Target, a type 1 fimbrial protein from Morganellaceae (possibly one domain of it): MKDFTIKLIDCPVDTTVAVRFGGTRDASDRDILAIDQVSGGATNVGIALFEKDAVSQIKLYDDSQDVQITGTEINLDYVARYKATDAATPGPANGSAVYSIQYK

Starting nanobody: QVQLQESGGGLVQAGGSLRLSCAASGTLYGILTMGWYRQAPGKEREFVATINSGGSTKYADSVKGRFTISRDNAKNTVYLQMNSLKPEDTAVYYCAVLKPDPRDHFLARYYWGQGTQVTVSS

The predicted pose of the binder on its target:
């Protein structure tokens, strides 16, 4: 489990935004990120993304919960977890995501 | 650093049209969204329209159906076609770009243009 924050600077106030995460989908669970396929890498595992509560999943290409920008700087807080898709095997389990901001 | 140059503002009669342009220059990799905001005298800056890198658009309710945002990714230029203009559309229009920091993708900054005046006479 890994907490992470996206910080926005010089924001337009009174704007509502959400984050959308994208990347390569896991072959078995299209809502989570695939890990990089490397020699000796972990198998049957992907990366699931969550709201700060670490319970409310953010599916790939779906919007996160809305956040109202109330100041010129704002933190957008999220959690990443490994998720086994079957009997997982050990090894390197790196993955990559891109994000975009969705205006409401 | 990103520099934004708006153009295309001016005086137009109600019912008329204008097309605004905003060219981005400088360090242009990784732009997440481009958009337009406006500010009338004595009022707060308000959202008008945005377009993301994949071409998805959003509009304020007050301009929906009349304004169209578009983007030329090769030129890093965003456009606002404004049709059926009303006196209440009179404002300074600002271009905005959201771009992540090249050293820390968890940090993103809005960059703002100087603005272009749009005046709609009745």
């Amino acid at each position: 489990m890994k907490d992470f924050t996206i910080k926005l600077i010089d924001c337009p106030v009174d704007t509502t935004v959400a984050v959308r995460f994208g990347g390569t989908r896991d072959a078995s669970d299209r809502d989570i990120l695939a890990i990089d396929q490397v020699s000796g890498g972990a198998t049957n595992v992907g990366i699931a993304l969550f709201e700060k509560d670490a319970v409310s999943q953010i599916k790939l290409y779906d919007d996160s919960q809305d956040v109202q920008i109330t100041g010129t700087e704002i933190n957008l807080d999220y959690v990443a977890r490994y998720k086994a898709t079957d009997a997982a095997t050990p090894g390197p389990a790196n993955g990559s995501a891109v994000y975009s901001i969705q205006y409401k | 650093q990103v520099q934004l140059q708006e153009s295309g503002g001016g005086l137009v009669q109600a019912g008329g049209s204008l097309r605004l342009s905003c060219a981005a220059s400088g360090t242009l990799y990784g732009i997440l969204t481009m958009g337009w905001y406006r500010q009338a005298p004595g009022k707060e800056r308000e959202f008008v329209a945005t377009i993301n890198s994949g071409g998805s658009t959003k509009y304020a309710d007050s301009v929906k159906g009349r304004f169209t945002i578009s983007r030329d990714n090769a030129k890093n230029t965003v456009y606002l076609q404004m049709n059926s203009l009303k006196p209440e559309d009179t404002a300074v229009y600002y271009c905005a770009v959201l771009k992540p920091d090249p050293r820390d993708h968890f940090l993103a900054r809005y960059y703002w243009g100087q603005g272009t005046q749009v005046t709609v006479s009745s």

The site lay along two stretches of the target, Phe4 to Thr15 and Tyr99 to Lys104. The nanobody's CDR3 ran beside the first like an extra strand, pairing its backbone with target Lys7 and Ile9, while CDR1 and CDR2 rested on target Tyr99 and Tyr103. From the framework, Tyr37 and Trp112 met target Pro12. Numbering is sequential along each chain and follows no antibody scheme. All structures and outcomes here are predictions, with no binding measurements behind them.

## Arginine 109 to leucine

The first mutant changed arginine 109 to leucine in CDR3. The arginine lay against target Ile9 and Asp10 and formed a salt bridge with the aspartate. The substitution was predicted to be strongly deleterious, and no reliable binding pose emerged. Leucine might suit the isoleucine but cannot pair with a carboxylate, so the lost salt bridge was the likely cause.

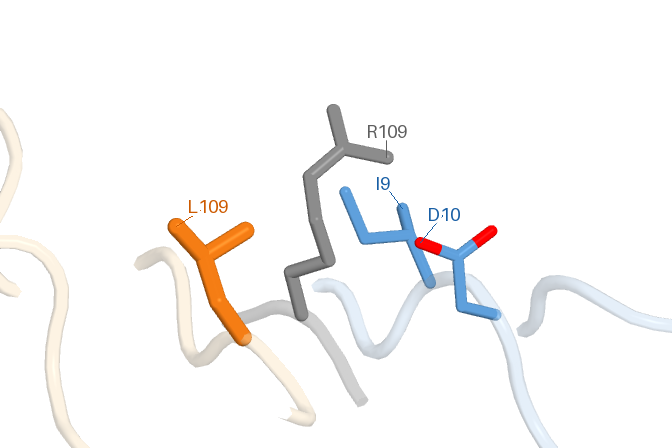
Arginine 109 to leucine beside target Ile9 and Asp10, with the old side chain gray, the new one orange and target residues blue. These views use one predicted model apiece and draw its polar contacts as dashes; the description keeps to bonds found in a majority of the models.

## Positions 33 and 98

This mutant combined threonine 33 to phenylalanine in CDR1 with leucine 98 to tryptophan in CDR3. The threonine touched target Tyr103, and the leucine target Leu8 and Ile101. Together they were predicted to be severely deleterious. The nanobody could not be placed with confidence; crowding by the larger rings was plausible, though this mutant could not apportion the blame.

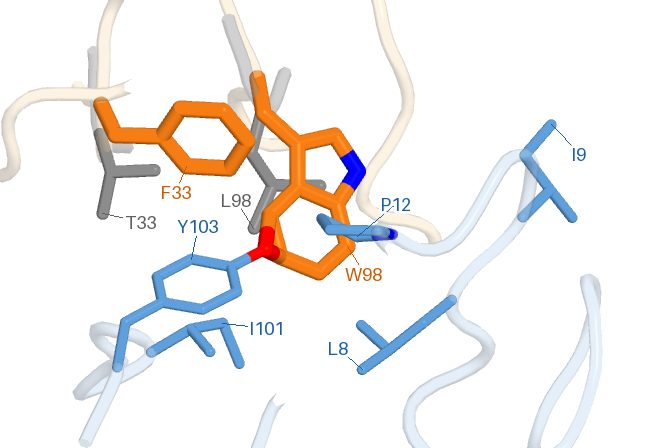
Threonine 33 to phenylalanine and leucine 98 to tryptophan, with target Leu8, Ile101 and Tyr103.

## Phenylalanine 106 to leucine

In CDR3, Phe106 rested on target Phe4 and Thr5 and shared a backbone hydrogen bond with target Lys7. Changing it to leucine was predicted to be strongly beneficial, and this mutant became the running best. The leucine kept the backbone bond and the contact with target Phe4, and exchanged target Thr5 for Ile6. A smaller, more flexible hydrophobic side chain probably settled better among those nonpolar residues.

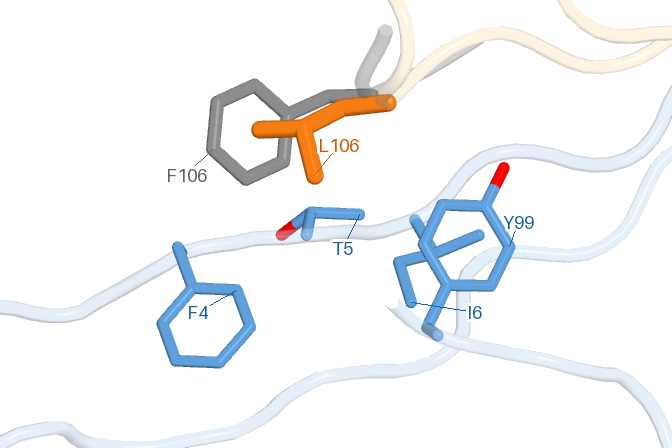
Phenylalanine 106 to leucine, with target Phe4, Thr5, Ile6 and Tyr99.

## Leucine 106 to isoleucine

The binder's new Leu106, seated against target Phe4 and Ile6, was next changed to isoleucine. The predicted effect was highly deleterious, leaving no trustworthy pose. The two side chains match in size, so shape was the likely difficulty: isoleucine branches right beside the backbone, which here had to pair with target Lys7.

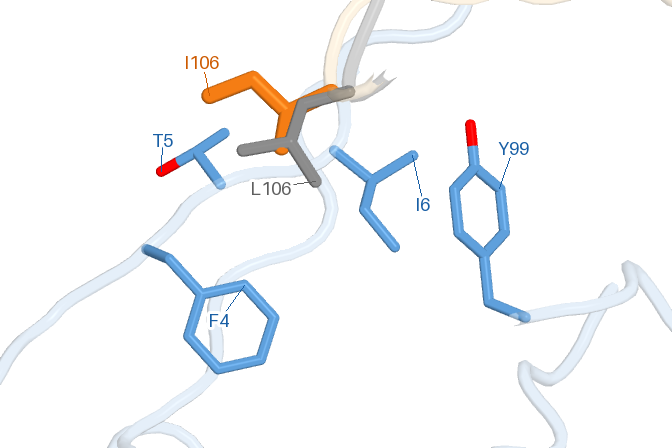
Leucine 106 to isoleucine, near target Phe4, Thr5 and Ile6.

## Leucine 98 to methionine

In the running best, binder Leu98 leaned on target Ile101. Methionine in its place was predicted to be strongly deleterious. It still reached that isoleucine, but a hydrogen bond between binder Thr33 and target Tyr103 disappeared. The longer chain may have disturbed its neighbours, although the contacts hardly explained so large a penalty.

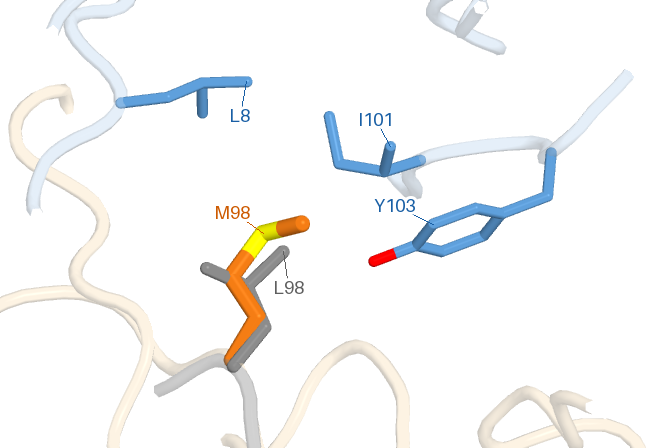
Leucine 98 to methionine, with target Leu8, Ile101 and Tyr103.

## Positions 32 and 109

Leucine 32 to valine in CDR1 came together with arginine 109 to isoleucine in CDR3. The leucine touched target Tyr99, while the arginine touched target Ile9 and paired with target Asp10. This mutant was predicted to be severely deleterious and gave no dependable pose. Losing the salt bridge would fit the earlier leucine result at 109, but the shorter residue at 32 could also have contributed.

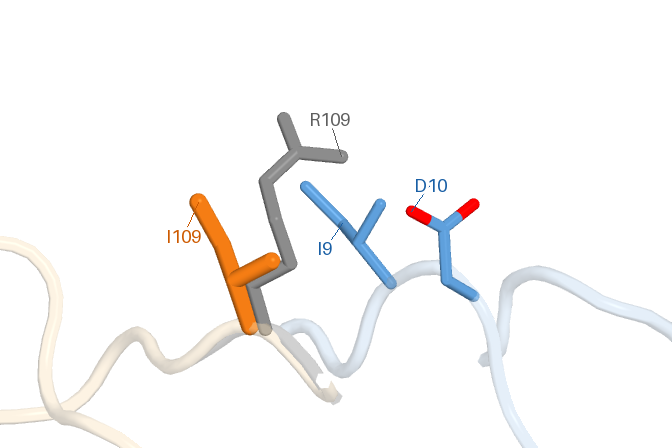
Arginine 109 to isoleucine, laid onto the earlier design's pose beside target Ile9 and Asp10.

## Leucine 106 to glutamine

Glutamine then replaced binder Leu106, the partner of target Phe4 and Ile6. The prediction was strongly deleterious. Glutamine preserved the backbone pairing with target Lys7 and added a hydrogen bond to the backbone of target Thr5, but both hydrophobic contacts were gone. The polar bond apparently could not repay the loss of nonpolar packing.

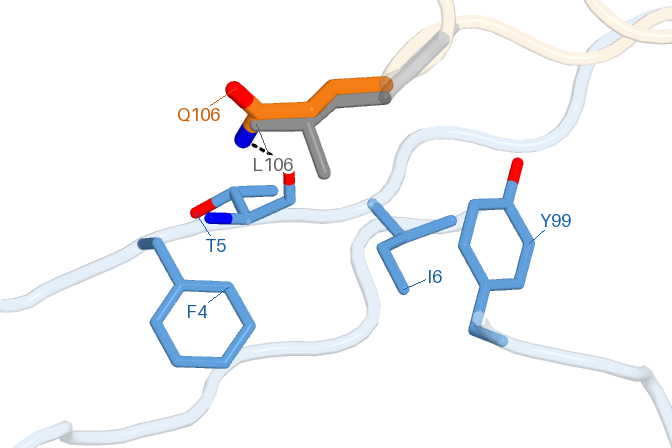
Leucine 106 to glutamine, alongside target Phe4, Thr5 and Ile6.

## Leucine 98 to tryptophan

Leucine 98 to tryptophan now appeared alone, at the binder's contact with target Ile101. It was predicted to be highly deleterious, and the complex had no convincing arrangement. Tryptophan could therefore do harm without phenylalanine at 33. Taken with methionine, this suggested a space that suited leucine's compact shape better than a longer or bulkier one.

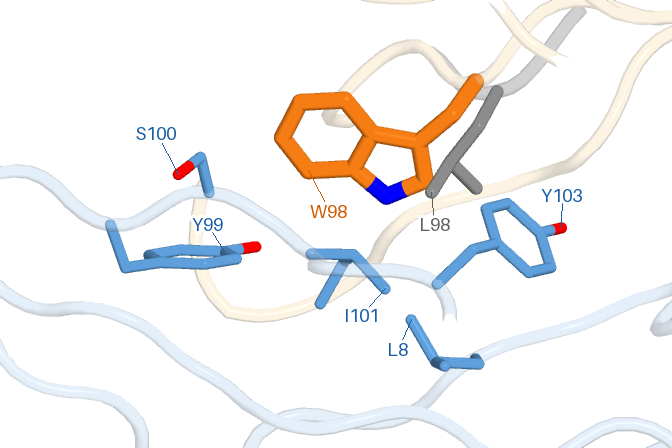
Leucine 98 to tryptophan, among target Leu8, Tyr99, Ile101 and Tyr103.

## Positions 58 and 107

The next mutant paired lysine 58 to asparagine in CDR2 with leucine 107 to valine in CDR3. The lysine lay against target Tyr103 and Lys104, and the leucine against target Lys7 and Ile9. The pair was predicted to be beneficial, and both substitutions entered the running best.

Binder Asn58 stayed against target Tyr103 and hydrogen-bonded to its backbone, whereas Val107 only grazed the leucine's former partners. Framework Phe47 gained contact with target Lys104, while binder Thr33 lost its hydrogen bond to target Tyr103 and binder Leu106 drew away from target Ile6. The new backbone bond and the removal of a positive charge near target Lys104 may have helped, but neither substitution was tested alone.

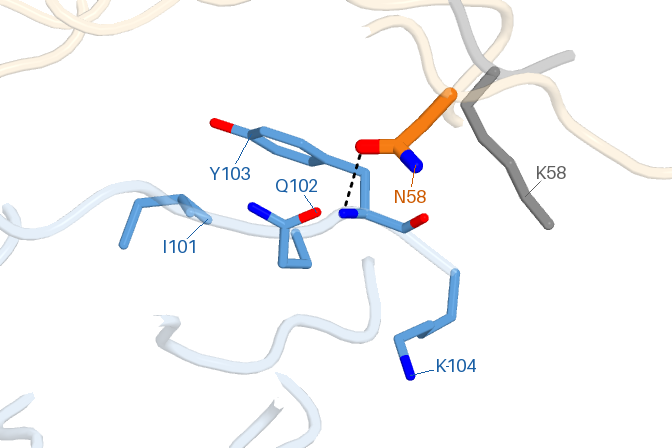
Lysine 58 to asparagine, with target Gln102, Tyr103 and Lys104.

## Positions 33 and 110

Threonine 33 to asparagine was combined with tyrosine 110 to tryptophan. Binder Thr33 touched target Tyr103. Tyr110, in CDR3, contacted target Leu8, Asp10, Cys11, Pro12 and Tyr103, hydrogen-bonded to the last, and paired its backbone with target Ile9.

The combination was predicted to be deleterious. Tryptophan retained most of those contacts but lost target Leu8 and the hydrogen bond to target Tyr103. The asparagine added a bond to the backbone of target Ile101, and binder Phe47 left target Lys104. Losing the tyrosine hydroxyl may have outweighed the gain, though the two effects could not be separated.

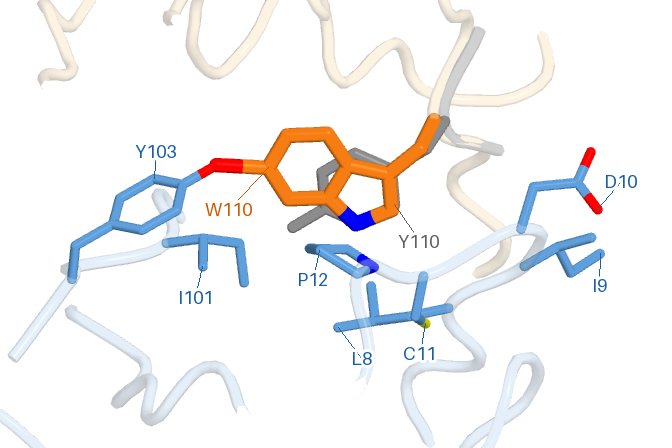
Tyrosine 110 to tryptophan, with target Leu8, Asp10, Pro12 and Tyr103.

## Asparagine 52 to lysine

Asn52 in CDR2 only brushed target Ser100 and Gln102. Its substitution by lysine was predicted to be strongly deleterious, with no reliable pose. Such light contacts did not explain the result, although a long, charged side chain may have been hard to accommodate so near the target strand.

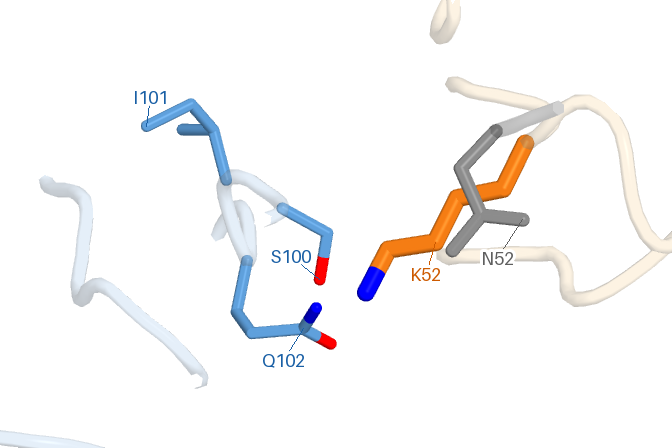
Asparagine 52 to lysine, laid onto the earlier design's pose beside target Ser100, Ile101 and Gln102.

## Threonine 33 to isoleucine

Binder Thr33, still resting on target Tyr103, was changed to isoleucine. This was predicted to be deleterious. The side chain moved its contact to target Ile101, and new contacts appeared elsewhere, including a hydrogen bond from binder Asn52 to target Gln102. However, binder Tyr110 no longer packed against target Leu8 and Tyr103, nor binder Phe47 against target Lys104. The rearrangement seemed to cost more than it returned.

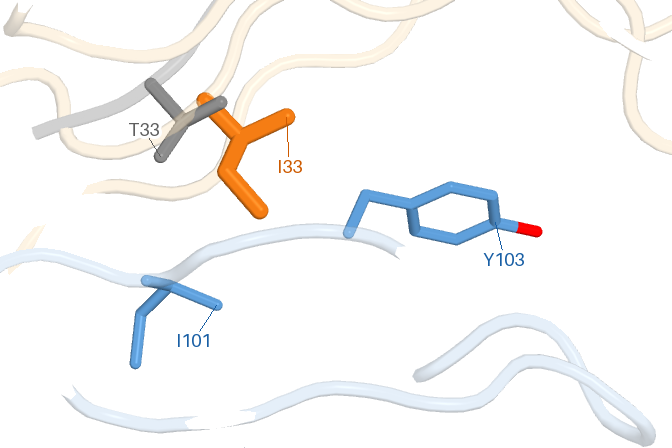
Threonine 33 to isoleucine, beside target Ile101 and Tyr103.

## Threonine 33 to aspartate

Aspartate was the next replacement for binder Thr33 at its contact with target Tyr103. Predicted to be beneficial, it was carried into the running best. The aspartate kept the packing and added a hydrogen bond to that tyrosine, with no contacts changed elsewhere. A short carboxylate is a good acceptor for a tyrosine hydroxyl, which probably accounted for the gain.

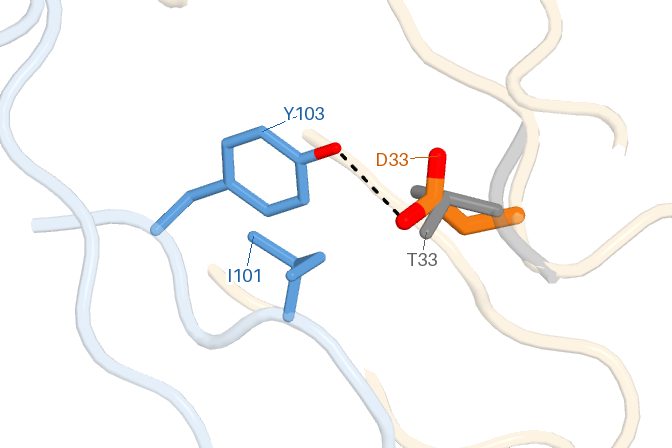
Threonine 33 to aspartate, beside target Ile101 and Tyr103.

## Valine 107 to glutamine

Binder Val107, in only glancing contact with target Lys7 and Ile9, was changed to glutamine. The substitution was predicted to be neutral, and the running best kept valine. Glutamine engaged those residues just as lightly, suggesting that this side chain contributed little to the interface.

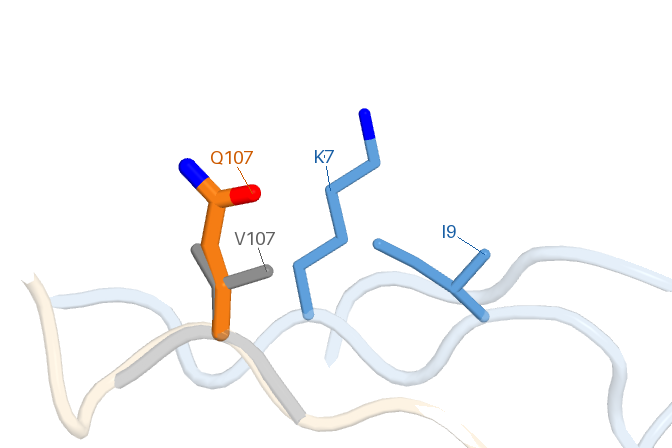
Valine 107 to glutamine, near target Lys7 and Ile9.

## Tyrosine 110 to serine

Serine replaced binder Tyr110, which spanned the target from Leu8 to Pro12 and hydrogen-bonded to target Tyr103. The mutant was predicted to be severely deleterious. Only the backbone bond with target Ile9 and a contact with target Asp10 survived at this position, and binder Asn58 lost its packing against target Tyr103. The ring had probably served as a bridge between the two target stretches, a distance serine could not cover.

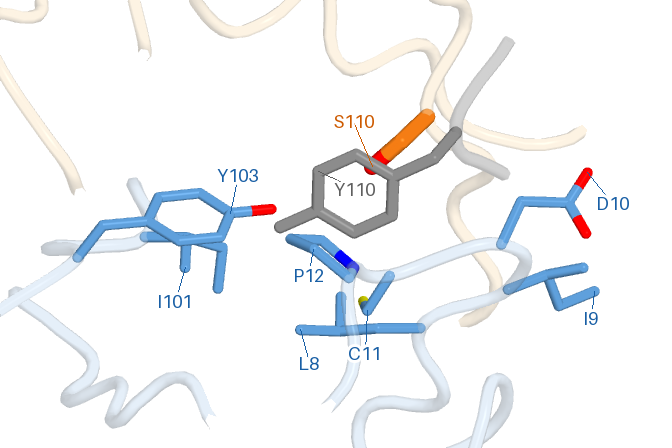
Tyrosine 110 to serine, with target Leu8, Ile9, Asp10, Pro12 and Tyr103.

## Tyrosine 110 to alanine

The same binder tyrosine, with its contacts on both target stretches, was then changed to alanine. Here too the predicted effect was strongly deleterious. Alanine held the backbone bond with target Ile9 and touched target Cys11, while binder Asn58 again stopped packing against target Tyr103. Small polar and small nonpolar residues had fared alike, pointing to the missing phenol ring as the cause.

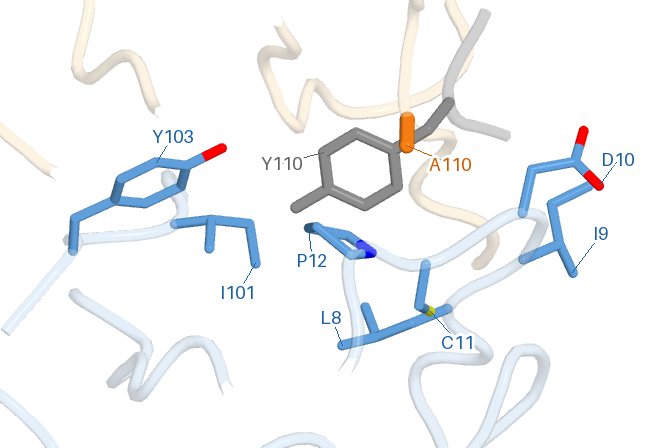
Tyrosine 110 to alanine, with target Leu8, Ile9, Cys11, Pro12 and Tyr103.

## Positions 106 and 108

Leucine 106 to tyrosine came with alanine 108 to lysine, both in CDR3. The leucine touched target Phe4 and paired its backbone with target Lys7; the alanine paired with target Lys7 and Ile9. This mutant was predicted to be deleterious.

Binder Lys108 kept its backbone bonds and reached target Leu8, but binder Tyr106 lost target Phe4 and its backbone pairing, merely skimming target Lys7. Binder Leu32 and His105 also let go of target Tyr99. An oversized ring at 106 would fit the earlier preference for leucine over phenylalanine, though the lysine's share remained unknown.

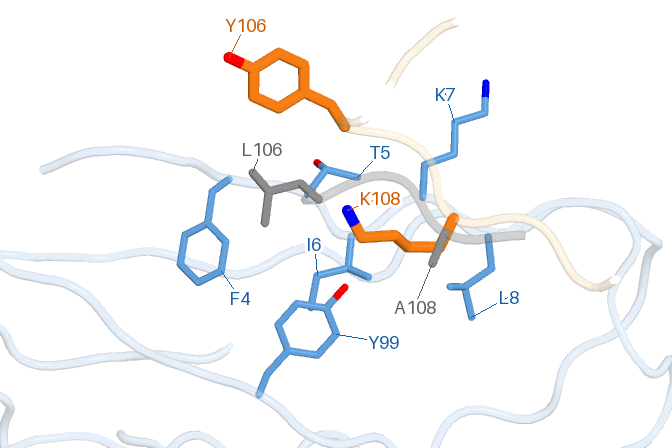
Leucine 106 to tyrosine and alanine 108 to lysine, with target Phe4, Lys7, Leu8 and Tyr99.

## The design and the target's preferences

The best design overall carried threonine 33 to aspartate, lysine 58 to asparagine, phenylalanine 106 to leucine and leucine 107 to valine. Together these were predicted to be strongly beneficial relative to the start, and the interface was modelled with confidence.

Final nanobody: QVQLQESGGGLVQAGGSLRLSCAASGTLYGILDMGWYRQAPGKEREFVATINSGGSTNYADSVKGRFTISRDNAKNTVYLQMNSLKPEDTAVYYCAVLKPDPRDHLVARYYWGQGTQVTVSS

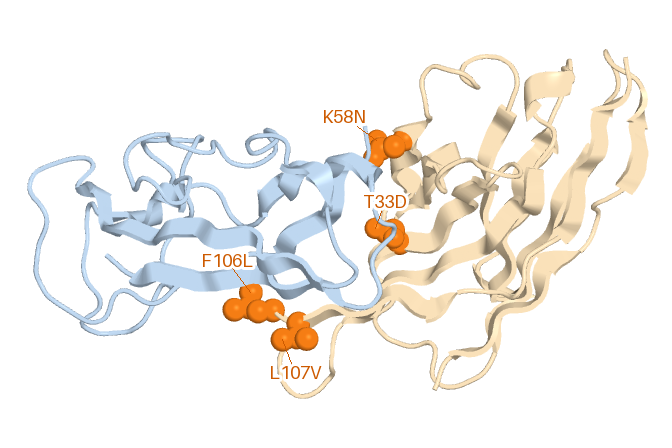
The whole final complex, with the target pale blue, the binder pale orange and the side chains that differ from the start as orange spheres.

The predictions favored a CDR3 whose backbone paired with target Lys7 and Ile9 through positions 106, 108 and 110. On that strand they preferred leucine at 106 against target Phe4, arginine at 109 for the salt bridge to target Asp10, and tyrosine at 110 reaching across to target Tyr103. Around that target tyrosine they favored short hydrogen-bonding side chains: aspartate at binder position 33 and, less certainly, asparagine at 58. Binder position 107 accepted valine or glutamine about equally.

The predictions argued against isoleucine, glutamine or aromatic rings at binder position 106, hydrophobic replacements at 109 or 33, small residues at 110, methionine or tryptophan in place of leucine at 98, and lysine at 52. Added hydrogen bonds did not rescue mutants that gave up the packing against target Phe4 or loosened the hold of binder Tyr110.